Minibinder design against a YdhG-like domain-containing protein

The target is the YdhG-like domain-containing protein from [Clostridium] methylpentosum DSM 5476.

Target sequence: MNQIWNHLDQNQPPSPEAVSASVGSPLWDALCRFAEEQFGAKPLFEYSRCCVPGWNLKYKKAGRSLCTLYPMKGFFTALVVIGERERPETELILPTLTPYLQTLYRDTKTGMGQKWLMIEVREEAVLQDVKQLIAIRRGAPSLSRGKK

Starting binder: SLEELKEEIFEEIEEAYKEARRRRKLSKEQADELEDIYEDIGQKVQFAKNAGQIREYLKEFKREIRKLAQ

The two are predicted to dock like this:
């Protein structure tokens, strides 16, 4: 079924409802609720040519990006940045995450001390992994706060 | 090659970031914003498809850094 919203049209900013309908996955709605309800993060829709072109949904809290969600058809991609601040806790829990996440983490190159994890969320188990990674992002100390 | 360019640009970004952080005039909010800008440019360069995009992203990064300094 064709969607009425075109995520590639920068002149047509989305509504949350149009994006949800276009994605067509309850996992999308579940992640959005998690970010908003668990952390009070506000949705920010942005148009970008980077990574996956088109409109995306960014969640930020206290000046830090928690994740960027790229709408797809029937699934979505979640970008979660794991940097030096997140690495110790992430690697501690990594053996408990899905084999998909373990492989993705190992195979993602590090640039500027960061891993840009592009996570295809197609099943509930992967959604739970993403939730844990977002929680690590929210809890990691800011470098500006780390020393007095 | 494109990968070699990315590595060179990553070094330039890291130096600009360290310089901006070293300036102790940033408020806590500005320092947090600097971290977001740094992560954002790293993402854009990492996934850039050609040198033109990288150069455009670098210009955007420099503009954002200047805005922080007022």
């Amino acid at each position: 079924m064709n969607q009425i919203w075109n995520h590639l049209d920068q002149n047509q900013p989305p509504s949350p409802e149009a994006v949800s309908a276009s994605v067509g996955s309850p996992l999308w709605d579940a992640l959005c609720r998690f970010a908003e309800e668990q952390f009070g993060a506000k949705p920010l829709f942005e148009y970008s040519r980077c990574c996956v072109p088109g409109w995306n949904l960014k969640y930020k809290k206290a000046g830090r990006s928690l994740c960027t969600l790229y709408p797809m058809k029937g699934f979505f991609t979640a970008l979660v940045v794991i940097g030096e601040r997140e690495r110790p806790e992430t690697e501690l829990i990594l053996p408990t995450l899905t084999p998909y996440l373990q492989t993705l983490y190992r195979d993602t190159k590090t640039g500027m001390g960061q891993k840009w994890l592009m996570i295809e969320v197609r099943e509930e188990a992967v959604l739970q992994d993403v939730k844990q990674l977002i929680a690590i992002r929210r809890g990691a100390p800011s470098l500006s706060r780390g020393k007095k | 090659s494109l990968e070699e360019l990315k590595e060179e640009i990553f070094e330039e970004i890291e130096e600009a970031y360290k310089e901006a952080r070293r300036r102790r005039k940033l408020s806590k909010e500005q320092a947090d914003e600097l971290e977001d800008i740094y992560e954002d440019i790293g993402q854009k360069v990492q996934f850039a498809k050609n040198a033109g995009q990288i150069r455009e992203y670098l210009k955007e990064f420099k503009r954002e850094i200047r805005k922080l300094a007022q």

All structures and outcomes here are predictions from a structural model, and none has been checked by experiment.

1. The candidate F10L/F47L ranks far worse than the starting design, which serves as the template. Binder F10, in helix 1, lies against target M112, while binder F47, in helix 2, meets target C51, W116 and M118. With both rings replaced by leucine, the model cannot place the binder reliably. Lost hydrophobic surface is a plausible cause, though neither swap can be blamed alone.

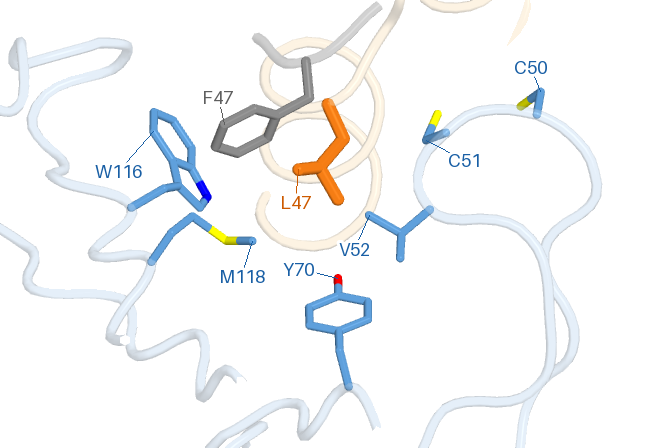
The F47L swap beside target C50, C51, W116 and M118, with the old side chain gray, the new one orange and target residues blue. Each close-up shows one of several predicted models, with close polar atoms joined by dashes; a bond that most other predictions lack is treated as absent in the text.

2. Y38L is predicted to be tolerated, ranking about level with the template, and is not kept. Tyrosine and leucine at this helix 2 position both contact target M112, which suggests that the ring and hydroxyl are dispensable. Binder E35 loses its salt bridge to target R85 at no evident cost.

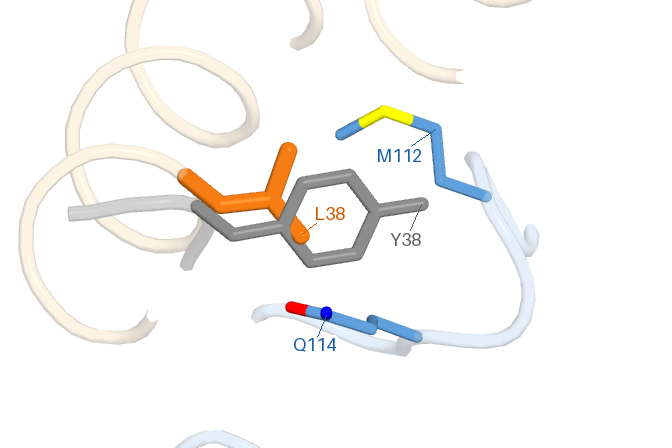
The Y38L swap with target M112 and Q114.

3. With K28R/K44H, both in helix 2, the ranking hardly moves and the template stays. Binder K28 only grazes target S144 and R145, and arginine finds no lasting partner. Histidine at binder position 44 keeps the lysine's contact with target C50, so a full positive charge seems unnecessary there. Binder D32 also comes to rest against target G63.

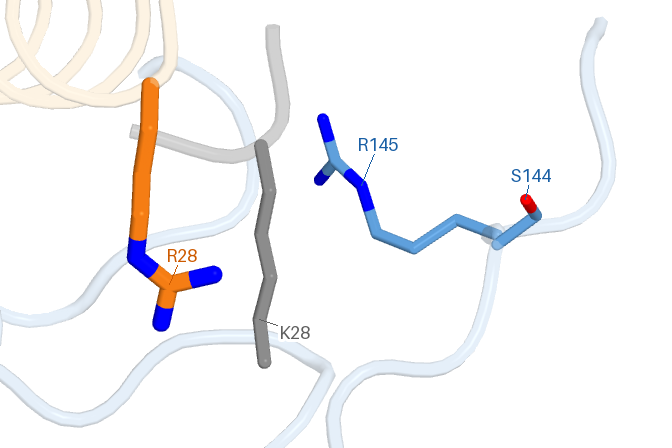
The K28R swap near target S144 and R145.

4. The modelled interface deteriorates sharply with F10R/G42Y, and the candidate is dropped. The ring of binder F10 beside target M112 gives way to a charged side chain. In helix 2, binder G42, which just brushes target M112 and W116, acquires a bulky ring. No dependable binding geometry emerges. Buried charge, crowding or both could be responsible.

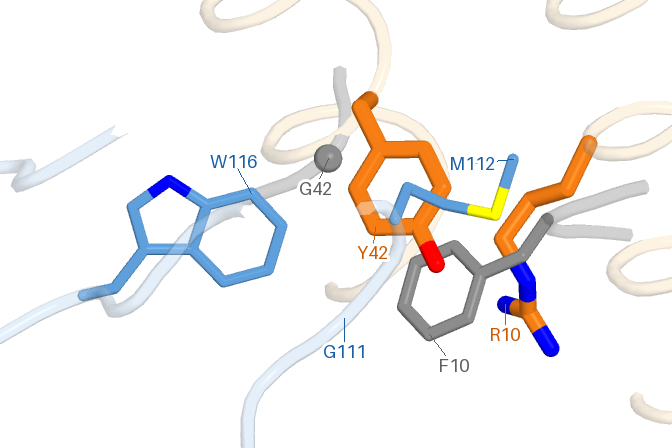
The G42Y and F10R swaps with target G111, M112 and W116.

5. F47V ranks worse, leaving the template unchanged. Binder F47 spans target C51, W116 and M118, whereas with valine the model is unsure where the binder sits. This single swap shows that position 47 matters in its own right. A short, branched side chain probably cannot cover the same surface, and valine is also a poorer helix former.

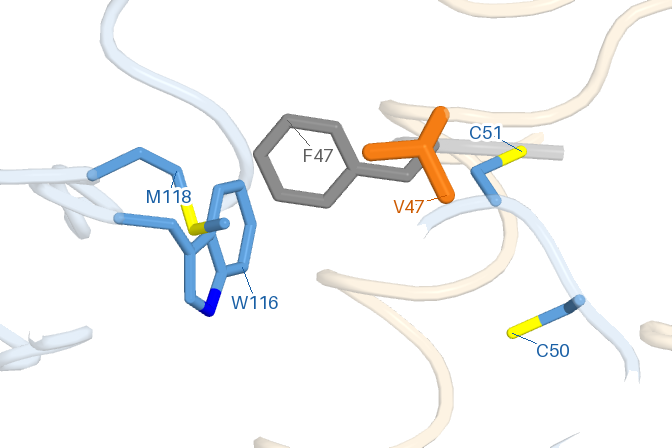
The F47V swap with target C50, C51, W116 and M118.

6. D32I is predicted to be advantageous, and this candidate becomes the template. The aspartate, in binder helix 2, forms hydrogen bonds to target S142 and S144. Isoleucine gives these up and settles against target G63, in another loop. Glycine leaves its backbone accessible to a nonpolar neighbour, and covering it may be worth more than hydrogen bonds that compete with water.

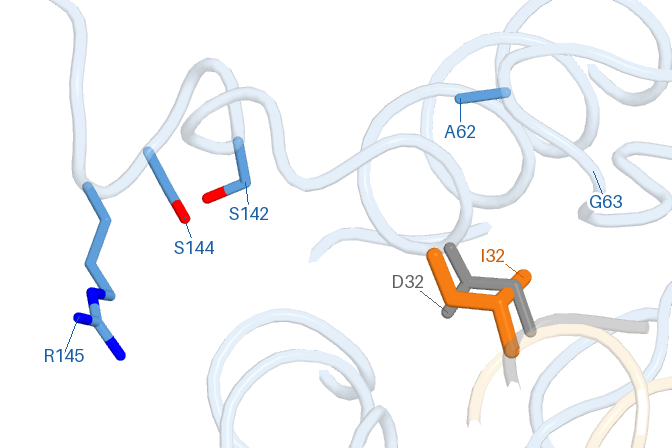
The D32I swap among target A62, G63, S142, S144 and R145.

7. With Y38L/Q43F the modelled interface improves greatly, and both swaps enter the template. Binder Q43, in helix 2, already lies against target C51, L79 and W116. Phenylalanine keeps these partners and reaches target M118 too, placing a nonpolar ring where a polar amide faced hydrophobic side chains. Binder L38 retains target M112. Binder E39 gains contact with target V81 and a backbone hydrogen bond to target W116, although binder F47 loses touch with that tryptophan. Since Y38L alone is neutral in the earlier template, Q43F probably supplies the gain.

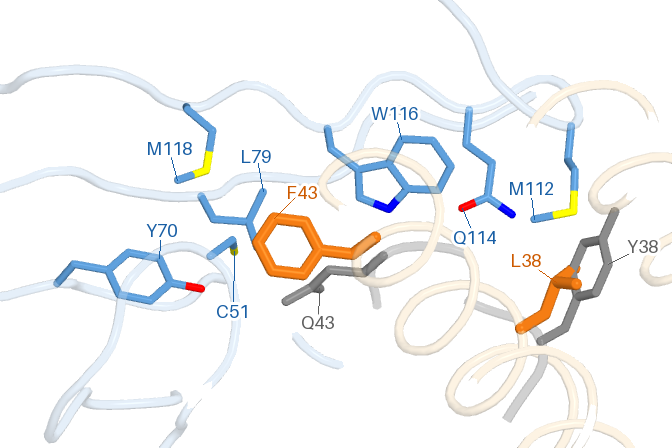
The Q43F and Y38L swaps with target C51, L79, M112, W116 and M118.

8. K18N/Y57F ranks about the same as the template and is not carried forward. Binder position 18, in helix 1, has no regular target partner with either residue. In helix 3, binder Y57 only skims target C50, while phenylalanine sits against both C50 and C51. Any benefit may be offset as binder K44 parts from target C50 and binder E35 from target L143.

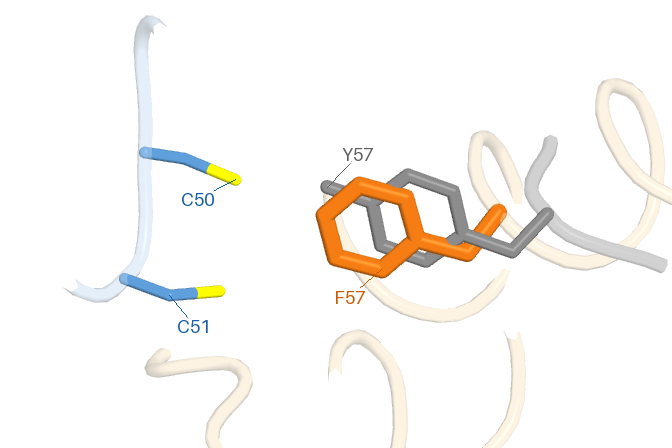
The Y57F swap beside target C50 and C51.

9. K18N alone is predicted to be tolerated, with no gain, so the template stands. Neither side chain engages the target consistently. Binder E35 again loses target L143, a change that the contacts at position 18 do not explain and that appears to cost little.

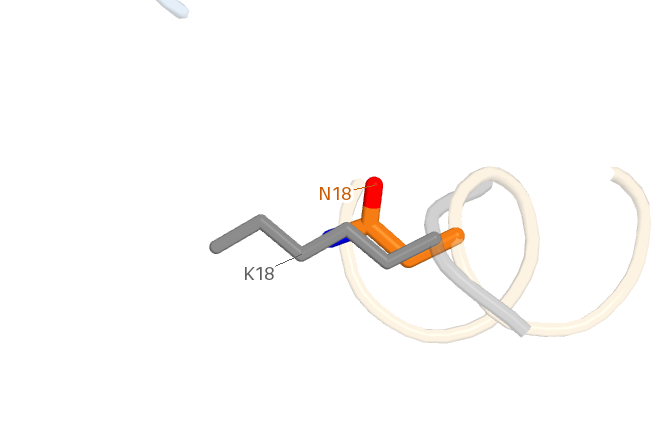
The K18N swap, with no target residue near enough to draw.

10. F10V/E35Q is predicted to be severely damaging and is discarded. In the template, binder F10 covers target G111, M112 and W116, but valine reaches only M112. In helix 2, binder E35 has a salt bridge to target R85 and leans on target L143, whereas glutamine merely grazes target R85 and Q114. Binder L38 also loses target M112, and binder F47 loses target M118. The hydrophobic cluster seems to loosen, but the cost cannot be divided between the swaps.

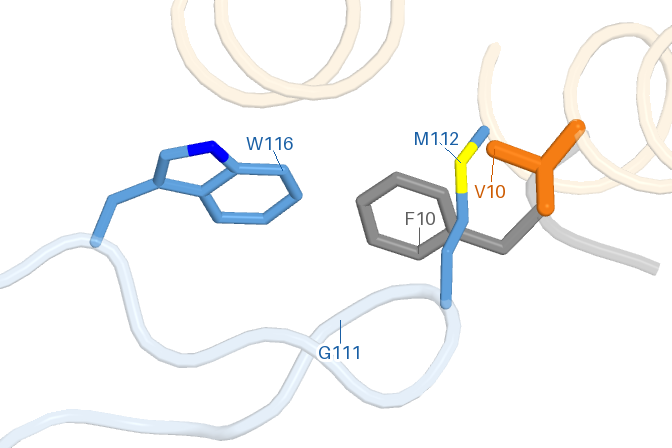
The F10V swap with target G111, M112 and W116.

11. The modelled interface holds steady with F10M/D36Q, and the template is retained. Methionine preserves the ring's contacts with target G111, M112 and W116, suggesting that position 10 needs nonpolar reach more than aromaticity. In helix 2, binder D36 gives up its salt bridge to target K60, and glutamine instead rests on target R64 and hydrogen bonds to the backbone of target S65. Binder I32 also meets target R64, and binder E35 forms a salt bridge with it while leaving target L143.

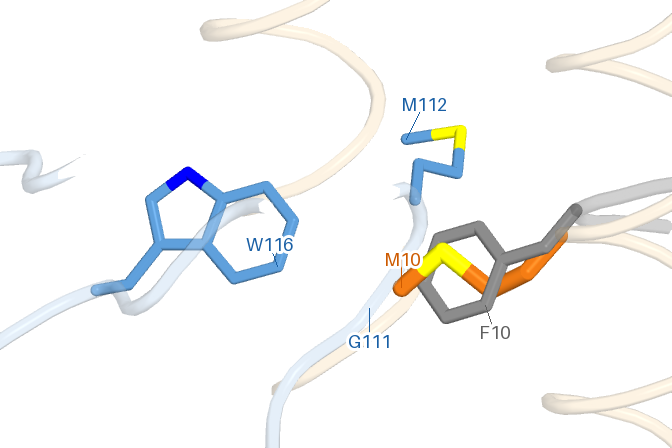
The F10M swap with target G111, M112 and W116.

12. Q46M/N50T ranks better and becomes the template. Binder Q46, in helix 2, touches target W116. Methionine keeps that contact and adds target K109, whose long aliphatic stem can suit a flexible nonpolar partner. Binder F47 also regains target W116. Binder position 50, in a loop, makes no persistent contact before or after, so Q46M is the likelier contributor, though no candidate separates the two.

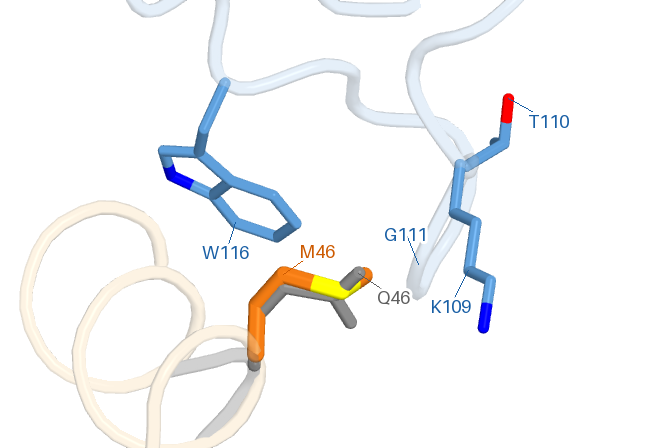
The Q46M swap with target K109, T110, G111 and W116.

13. Under F43K/K44F the modelled interface deteriorates markedly, and neither swap is kept. Lysine at binder position 43 still meets target C51, L79 and W116, but it loses target M118 and brings its positive charge near target K58. Binder E39 loses target V81. Meanwhile, binder F44 makes fuller contact with target C50 and C51 than K44 does, and binder D40 gains a salt bridge to target K58. Repulsion and a charge in hydrophobic surroundings plausibly outweigh these additions.

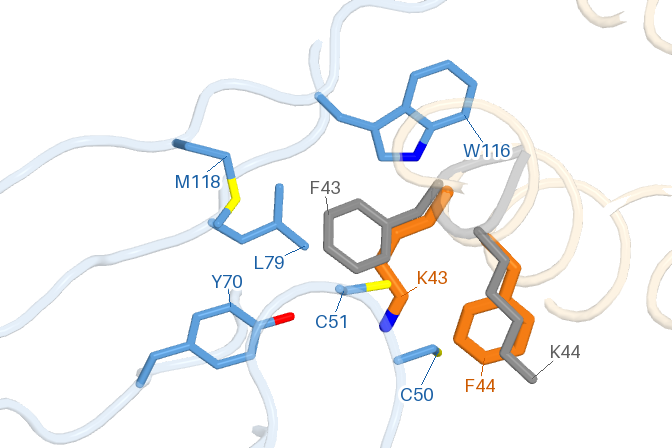
The F43K and K44F swaps with target C50, C51, L79, W116 and M118.

14. The candidate L38F/G42L ranks far worse and is set aside. Leucine at binder position 42 presses on target M112 and W116, which glycine scarcely reaches, but binder F38 loses the leucine's contact with M112. Helix 1 suffers too: binder E3 loses a salt bridge to target K109, F10 loses target G111, and I13 loses target M112. The extra bulk may push this part of the binder away. A new hydrogen bond from binder D36 to target S65 and a salt bridge from binder D40 to target K58 do not compensate.

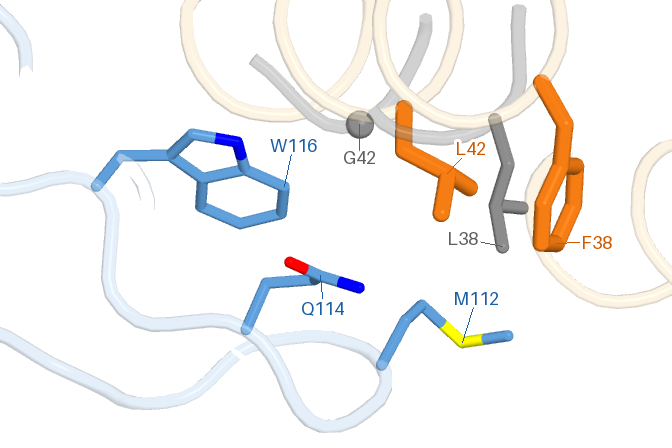
The G42L and L38F swaps with target M112, Q114 and W116.

15. E14K is predicted to be tolerated but brings no advantage, so the template keeps its glutamate. Both residues at this helix 1 position lie alongside target M112. The indifference to charge reversal suggests that the contact uses the hydrocarbon part of the side chain.

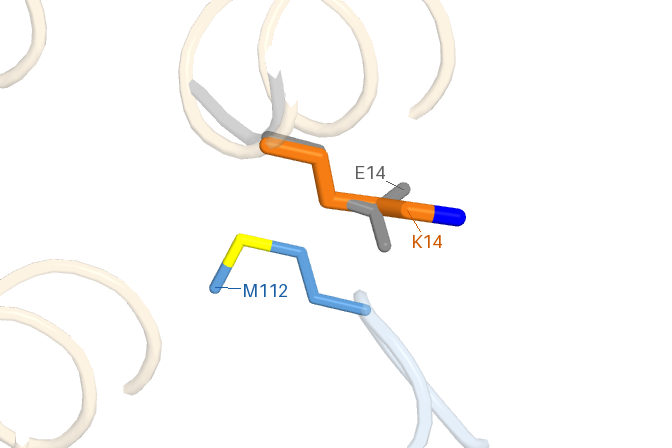
The E14K swap beside target M112.

16. E39D/F47H is predicted to be highly damaging and is not adopted. Aspartate at binder position 39 keeps the salt bridge to target R137 and the backbone hydrogen bond to target W116, but trades contact with target V81 for a hydrogen bond to target Q114. The smaller, more polar binder H47 retains target C51 and loses W116 and M118. Binder M46 loses target K109, while binder I32 gains target R64 and binder D40 pairs with target K58. Reduced hydrophobic coverage would agree with the F47V result, though E39D may share the cost.

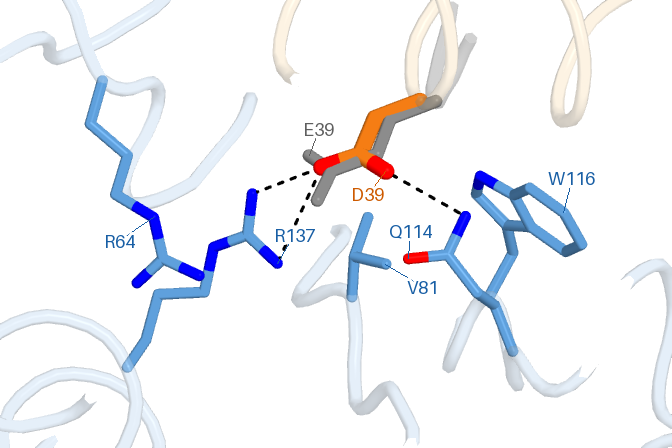
The E39D swap with target R64, V81, Q114, W116 and R137.

The best design overall is candidate 12, which carries D32I/Y38L/Q43F/Q46M/N50T. It ranks far better than the start, and its interface is predicted with confidence.

Final binder: SLEELKEEIFEEIEEAYKEARRRRKLSKEQAIELEDILEDIGFKVMFAKTAGQIREYLKEFKREIRKLAQ

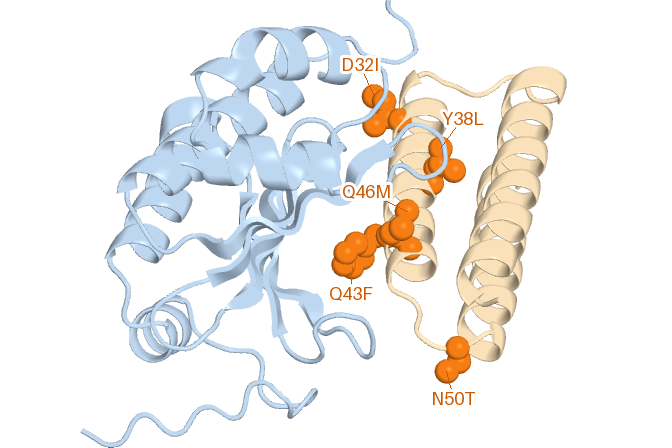
The whole final complex, with the target pale blue, the binder pale orange and side chains that differ from the start as orange spheres.

The predictions favor a binder whose helix 2 lays large nonpolar side chains over target C51, L79, W116 and M118. Phenylalanines at binder positions 43 and 47 carry this patch, with methionine at 46 extending it toward target K109. Around target M112, binder position 10 appears to need a long hydrophobic residue, phenylalanine or methionine, supported by I13 and by leucine or tyrosine at 38. Position 42 is best left as glycine, since both candidates that enlarge it rank far worse, albeit alongside other swaps.

Farther along helix 2, the predictions favor isoleucine over aspartate at binder position 32, against target G63. They also support keeping binder E39, which reaches both target V81 and R137. Binder positions 14, 18 and 28 accept the polar replacements tried. The changes to avoid are those seen in poorly ranked candidates: smaller or more polar residues at 47, shortened side chains at 10, positive charge at 10 or 43, and added bulk at 42.